# Designing a nanobody against a Gp49-like protein

The target is the phage-derived Gp49-like protein (DUF891) from Eubacteriales, possibly a single domain of it.

Target sequence: MLLKQIYTYCNESGVSQVLEFLKHSDDKIKKKFKYQLNILVAENRILCEPHVKHFIIERYRMFYEFRIKISKKIVRIIFCERDDNIVLLHAFYKHDKRDTEKALECALKIYEHLENDSLLPFQYLCEVMLK

Starting nanobody, numbered sequentially along the chain: EVQLQASGGGFVQPGGSLRLSCAASGSTFSSNVMGWFRQAPGKEREFVSAIFLRRSSSSYYADSVKGRFTISRDNSKNTVYLQMNSLRAEDTATYYCAPLEVKARDLPYDYWGQGTQVTVSS

Here is the predicted structure of the unmutated complex.
């Protein structure tokens, strides 16, 4: 059985939008995301509702989203699988369905041109950089 | 296949500087991201810094070393460097380099190599 690794997408400048989003988010959001990520790693599988949603519409069936709610703030982090590993693609605050559709289109553009040299191992960096 | 050699450690007073080197033997680095890690006696191995090898010179640092350490690369020599300035006693550790895309924290001793000792003491 292969253990899942977690990566985050970095643009051509080497910047991970997900890391930057989380670094600037509230401490409670960071803690809740780390908690959900640690469960995923410990169980070595993609979680189900209510923590993770798998999109069922054909255009977006490759995508999942981590679901985090703290007070009135709703955070979503879109990810996919690649070679049985997790790749974090895009993070956003959700206010309505249009936010989700915009994020999914952004994730799709990344996904269509995703290359191994654009992936930053996230698991180590999450523990260190999101203290 | 690729063997990594960390070097440049030594004994230094607080506030001093050292430059570590990590050279890959054989072919080019097999990973897109190389990292520096360290392990003090009785502690778990921890992340220090990372750099992309095939993209812009994007680099990442643990909060404890940010502003004091600088990671760099010379791809023509298959070498990654860690410039360590303003060293403190808590920086004392064995320093290792490894590809970040592998499960570095759980890899066998042979994969990490011997590392290079950095000792900071007054």
């Amino acid at each position: 059985m292969l253990l899942k690794q977690i990566y985050t997408y970095c643009n051509e400048s080497g910047v991970s939008q997900v890391l930057e989003f989380l670094k600037h988010s509230d401490d409670k959001i960071k803690k809740k995301f780390k908690y959900q990520l640690n469960i995923l790693v410990a169980e070595n599988r993609i979680l189900c509702e209510p923590h993770v949603k798998h999109f069922i519409i054909e255009r977006y069936r490759m995508f999942y989203e981590f679901r985090i709610k703290i007070s009135k703030k709703i955070v979503r982090i879109i990810f996919c699988e690649r070679d049985d590993n997790i790749v974090l693609l895009h993070a956003f605050y959700k206010h309505d369905k249009r936010d989700t559709e915009k994020a999914l289109e952004c994730a799709l553009k990344i996904y269509e041109h995703l290359e191994n040299d654009s992936l930053l191992p996230f698991q180590y960096l999450c523990e260190v950089m999101l203290k | 296949e690729v063997q990594l050699q960390a070097s440049g450690g030594g004994f230094v007073q607080p506030g001093g500087s050292l430059r570590l080197s990590c050279a890959a033997s054989g072919s080019t680095f097999s990973s897109n991201v190389m990292g520096w890690f360290r392990q003090a006696p009785g502690k778990e191995r921890e992340f220090v810094s990372a750099i992309f090898l095939r993209r812009s010179s994007s680099s990442y640092y643990a909060d404890s070393v940010k502003g004091r350490f600088t990671i760099s690369r010379d791809n023509s020599k298959n070498t990654v460097y860690l410039q360590m300035n303003s060293l403190r006693a808590e920086d004392t550790a064995t320093y290792y380099c490894a590809p970040l895309e592998v499960k570095a924290r759980d890899l066998p001793y042979d994969y990490w190599g011997q590392g290079t000792q950095v000792t900071v003491s007054s």

All structures and outcomes here come from computational prediction, and none was measured in a laboratory.

## Across the three CDRs

The first variant pairs R55G with D106A. The binder's Arg55 hydrogen-bonds to the target backbone at Cys10, Asn11 and Asp117, while its Asp106 has no steady partner. The variant ranks lower than the baseline, meaning the best design so far, and has no reliable pose. Losing the arginine's bonds is a plausible cause, though the changes are not separated.

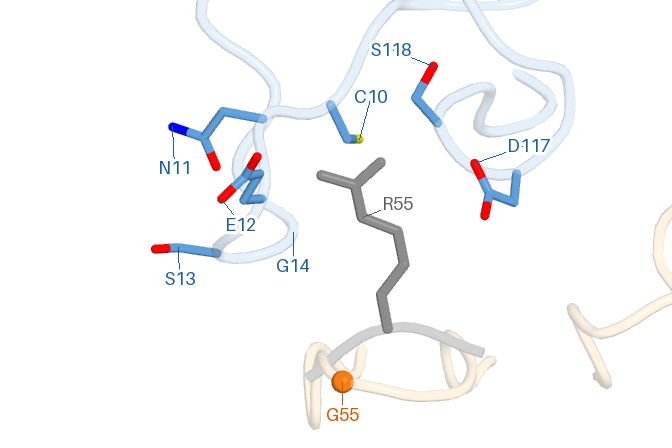
R55G near target Cys10, Asn11 and Asp117, with the old side chain gray, the new one orange and target residues blue. Here and below, any dashes link polar atoms that lie close in one sampled model; the text follows the consensus of the predictions, so the two can differ.

Next come S56D and E101W. The binder's Ser56 grazes target Glu12 and Ser13, and its Glu101 rests on target Tyr7 and Pro121. This pair comes out behind in the prediction, without a trustworthy pose. Aspartate might repel Glu12, or tryptophan might crowd the site.

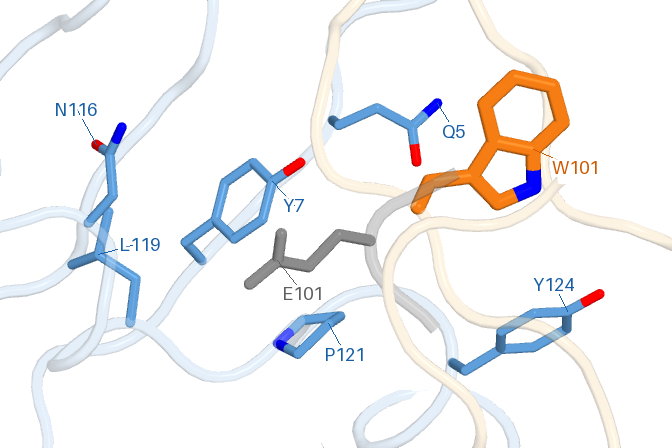
E101W beside target Tyr7, Pro121 and Tyr124.

N32P and F52Y alter the binder's Asn32, which bonds to the backbone of target Asn116, and Phe52, which lies against target Cys10, Gly14 and Leu120. The result ranks lower, and its placement is uncertain. Proline cannot donate asparagine's hydrogen bond, and tyrosine adds a polar group to a greasy contact; either could matter.

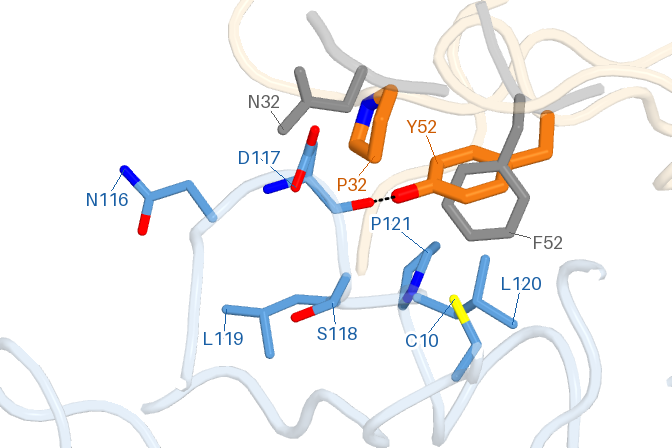
N32P and F52Y near target Cys10, Asn116 and Leu120.

## CDR3 beside the target's Pro121

V102P replaces a CDR3 valine that has no consistent contact with the target. It comes out ahead and becomes the baseline. Pro102 sits against target Gln5 and Pro121 and forms a main-chain hydrogen bond with Tyr124, while the binder's Arg105 gains a salt bridge to target Glu127. The ring probably holds the loop in a shape that suits this surface.

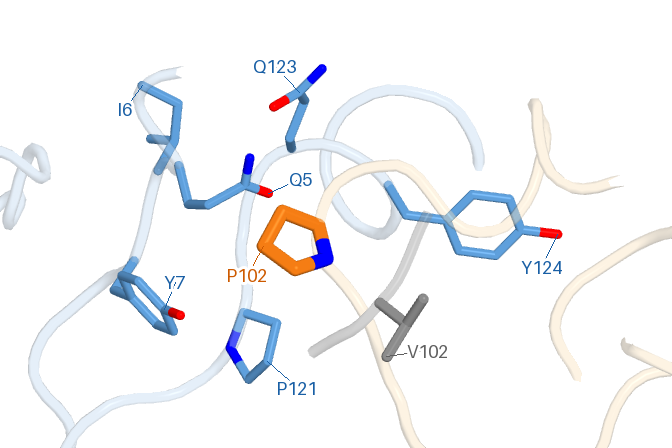
V102P among target Gln5, Pro121 and Tyr124.

K103A trims a lysine that only brushes target Leu3, Gln5 and Gln123. The ranking is essentially level, so the baseline stays. Alanine still skims both glutamines, and the long charged chain apparently contributes little.

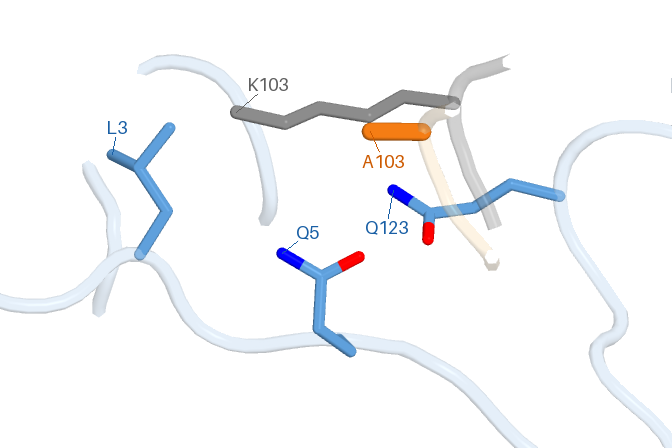
K103A near target Leu3, Gln5 and Gln123.

E101G and P102V remove the binder's Glu101, now lightly touching target Pro121 and Tyr124, and the proline with the contacts just described. The variant falls far behind, and no dependable pose emerges. Both changes give the backbone more freedom, which may unsettle CDR3.

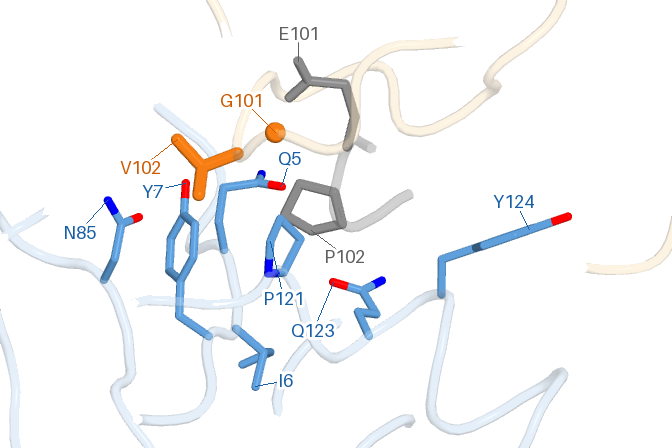
E101G and P102V near target Gln5, Pro121 and Tyr124.

## CDR2 side chains and the middle of CDR3

F52L and R55T shorten two CDR2 residues: Phe52, here against target Cys10, Leu119 and Leu120, and Arg55, against target Ser118. Together they rank lower. With the pose unresolved, a loss of reach and packing surface is only a guess.

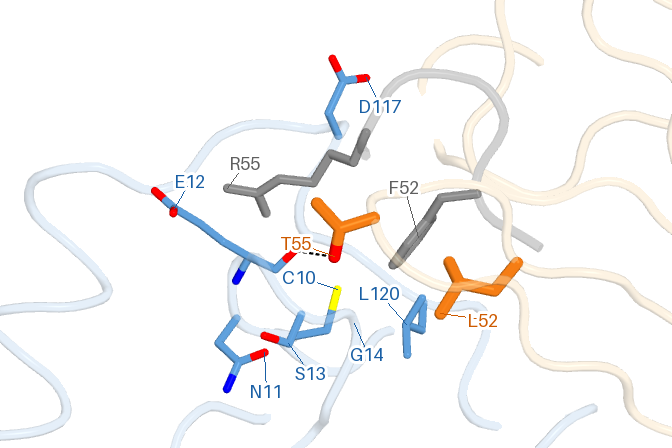
F52L and R55T near target Cys10, Asp117 and Leu120.

A104M lengthens an alanine that just reaches target Tyr124. The prediction puts it ahead, and it is carried forward. Methionine now lies against the tyrosine, and the binder's Phe47 gains a backbone hydrogen bond to the same residue. A flexible nonpolar chain likely covers the aromatic ring as a methyl group cannot.

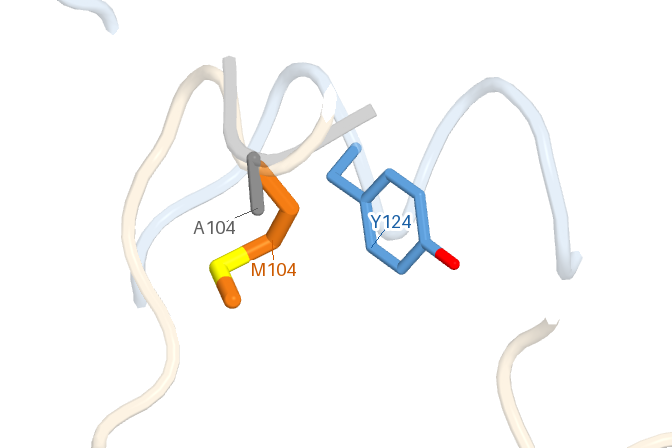
A104M beside target Tyr124.

E101G is then tried alone, at a glutamate that still only skims target Pro121 and Tyr124. It ranks far lower, with no credible pose. Such light contacts do not explain the drop, so glycine probably leaves the loop too flexible.

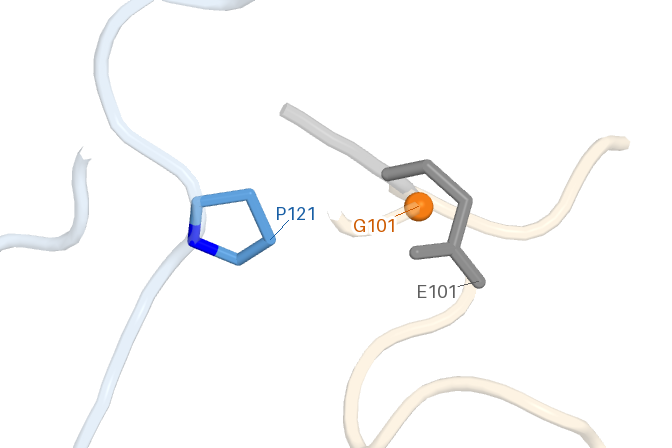
E101G beside target Pro121.

E101Q and K103N neutralize that glutamate and the binder's Lys103, which now leans on target Gln5 and Gln123. The pair ranks higher and joins the baseline. Both amides touch the target only lightly, while the binder's Pro102 adds a contact with Gln123. Uncharged polar groups may let the loop settle better, but neither change can be credited alone.

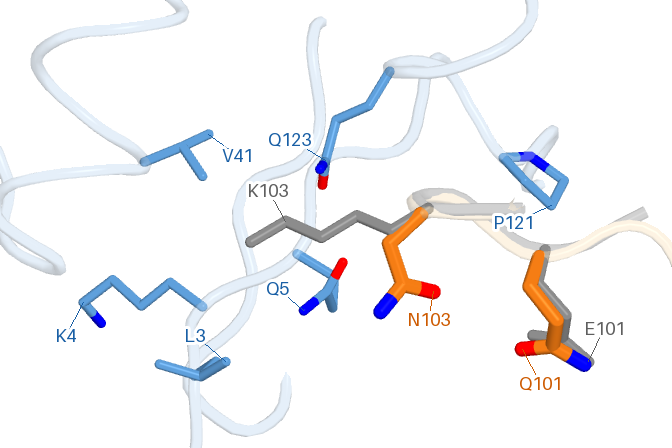
E101Q and K103N near target Gln5, Pro121 and Gln123.

L100V and Q101N each remove one carbon. The binder's Leu100 spans target Pro121, Tyr124 and Leu125, and its Gln101 grazes the first two. This variant comes out far behind. Valine retains only Pro121, while asparagine keeps the same faint contacts as glutamine. Lost hydrophobic packing is the likelier cause, and new CDR2 hydrogen bonds do not compensate.

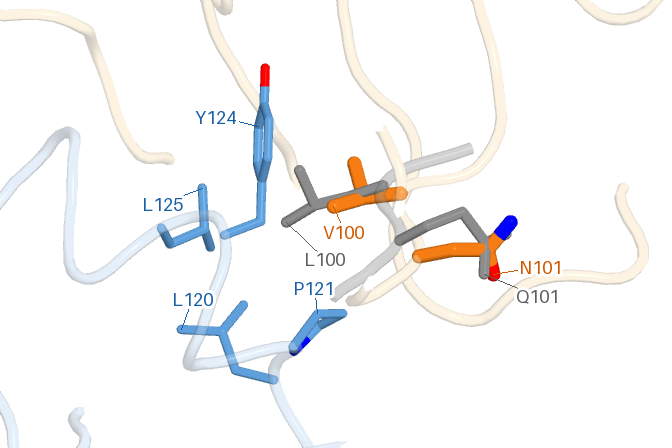
L100V and Q101N near target Pro121, Tyr124 and Leu125.

R54S and P102V replace an arginine at the fringe of target Asp117 and the proline touching target Gln5, Tyr7, Pro121, Gln123 and Tyr124. The combination ranks lower. Ser54 bonds to the Asp117 backbone and Val102 keeps the main-chain bond to Tyr124, but valine loses Tyr7 and the binder's Arg105 leaves Tyr124. This fits a shaping role for proline, although R54S may share the cost.

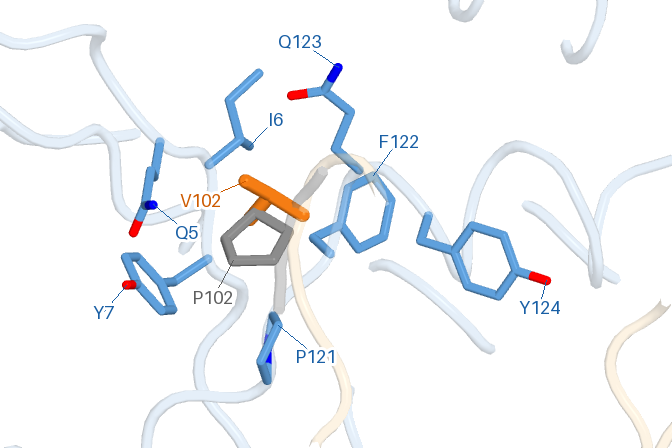
P102V near target Tyr7, Pro121 and Tyr124.

## The CDR2 turn and the interface edges

S56P and S58G replace two binder serines, the first brushing target Glu12 and Ser13, the second bonded to the backbone of target Gly14. They come out ahead, and both are kept. Pro56 nestles against target Asn11, Glu12, Gly14 and Ser118, and the binder's Ser57 forms a main-chain bond with Gly14, which Gly58 only grazes. The binder's Arg54 takes over a salt bridge to target Asp117 from Arg55, which now pairs with target Glu115. Proline and glycine together probably reshape the turn to fit the target's loop.

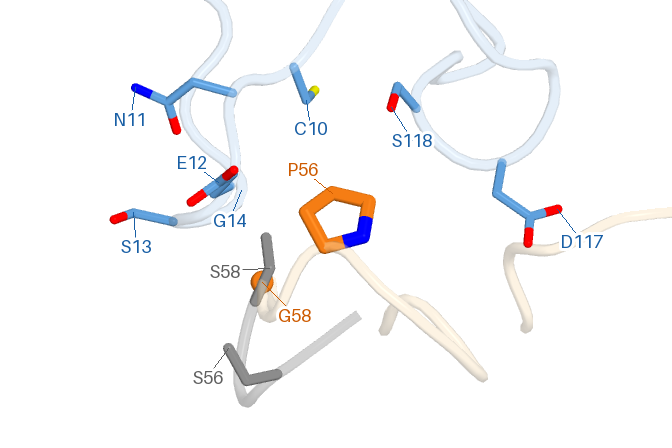
S56P and S58G against target Asn11, Glu12, Gly14 and Ser118.

Q101W and R105G alter the glutamine skimming target Pro121 and Tyr124 and the arginine that rests on Tyr124 and pairs with target Glu127. The prediction places this variant behind. Tryptophan adds no contact for its bulk, and glycine gives up the salt bridge and most of the tyrosine contact, which plausibly explains the decline.

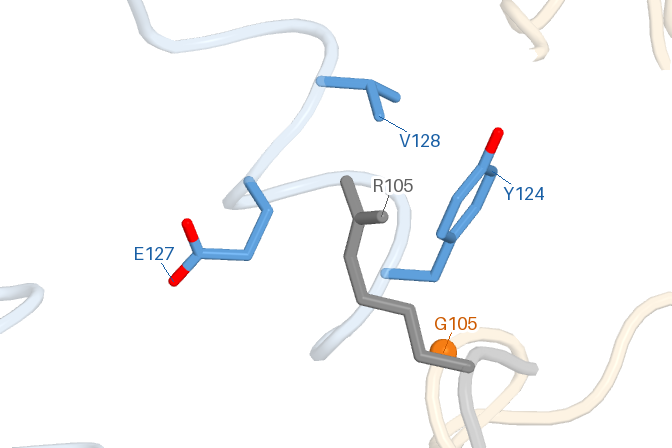
R105G near target Tyr124, Glu127 and Val128.

Y109E changes a CDR3 tyrosine with no stable target contact. It ranks far lower. The pose shifts, Glu109 only brushes target Tyr124, and the binder's Phe47 loses both its packing and its hydrogen bond there. The tyrosine may support CDR3 from within the nanobody.

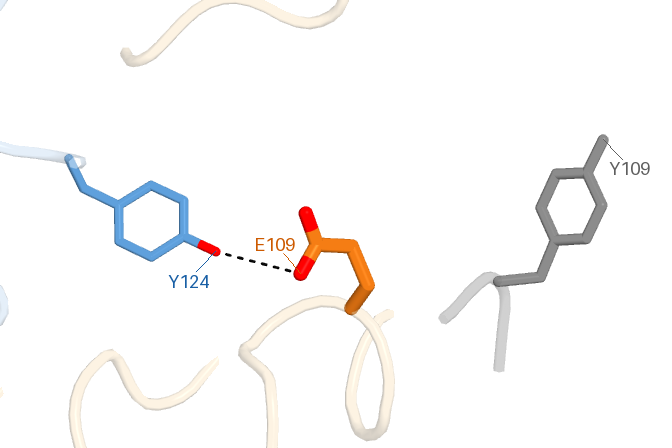
Y109E near target Tyr124.

N32D and F52W change the binder's Asn32, now bonded to the backbone of target Asp117, and Phe52, against target Cys10 and Leu120. The pair comes out behind. Tryptophan touches more of the target, but Asp32 loses the hydrogen bond and the binder's Arg55 loses its salt bridge to Glu115. Repulsion from Asp117 and crowding by the larger ring are both possible.

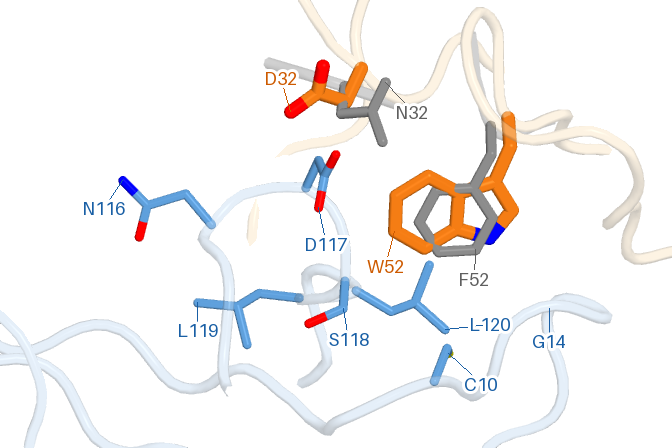
N32D and F52W near target Cys10, Asp117 and Leu120.

F52Y by itself adds a hydroxyl to the ring lying on target Cys10 and Leu120. The variant ranks far lower. Tyr52 bonds to the backbone of target Asp117, but the binder's Asn32 loses its own bond there, Val33 leaves target Leu120, and Phe47 loses its bond to target Tyr124. Accommodating the hydroxyl seems to disturb the surrounding fit.

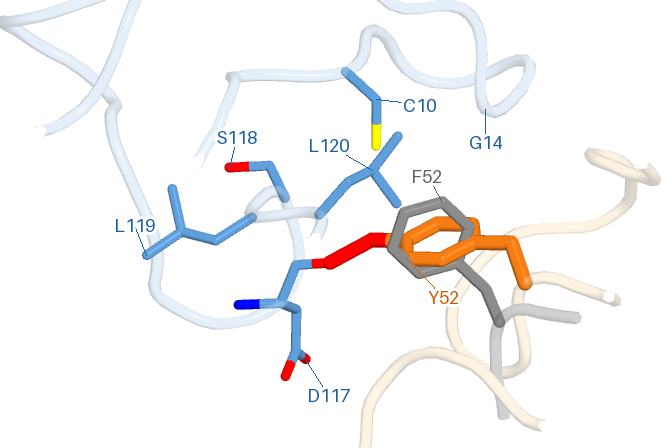
F52Y near target Cys10, Asp117 and Leu120.

## The whole interface

The best design carries S56P, S58G, E101Q, V102P, K103N and A104M. It ranks far higher than the starting nanobody, and its interface is predicted with confidence.

Final sequence: EVQLQASGGGFVQPGGSLRLSCAASGSTFSSNVMGWFRQAPGKEREFVSAIFLRRPSGSYYADSVKGRFTISRDNSKNTVYLQMNSLRAEDTATYYCAPLQPNMRDLPYDYWGQGTQVTVSS

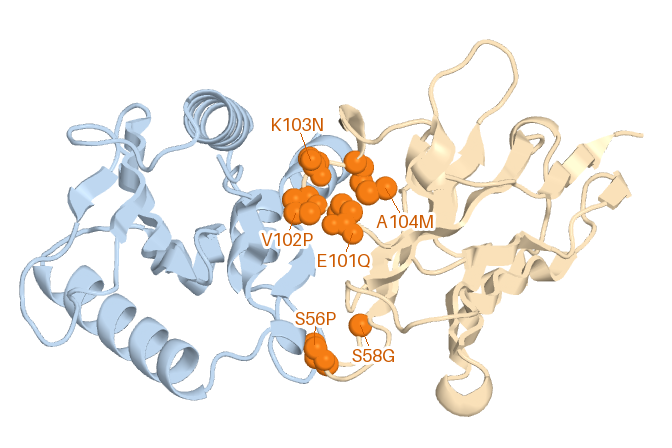
The final complex, with the target pale blue, the binder pale orange and side chains that differ from the start as orange spheres.

The predictions favor nonpolar cover over the target's Leu120, Pro121, Tyr124 and Leu125. The binder supplies it with Val33, framework Phe37, Phe47 and Tyr60, and with Phe52, Leu100, Pro102 and Met104. Proline at binder position 102 and a long nonpolar chain at 104 each help on their own, while neutral amides at 101 and 103 help as a pair.

The target's loop from Asn11 to Gly14 is best met by binder Pro56 and Gly58 together, with main-chain hydrogen bonds from Ser57. The target's acidic Asp117, Glu115 and Glu127 pair with binder arginines 54, 55 and 105, and Asn32 offers a neutral hydrogen-bond partner beside Asp117.

The clearest things to avoid in the binder are glycine at 101, tyrosine at 52 and glutamate at 109. Paired changes also argue against shortening Leu100, removing the arginines or placing acids near the target's acidic residues. Additional contacts appear to help only when they leave the surrounding fit intact.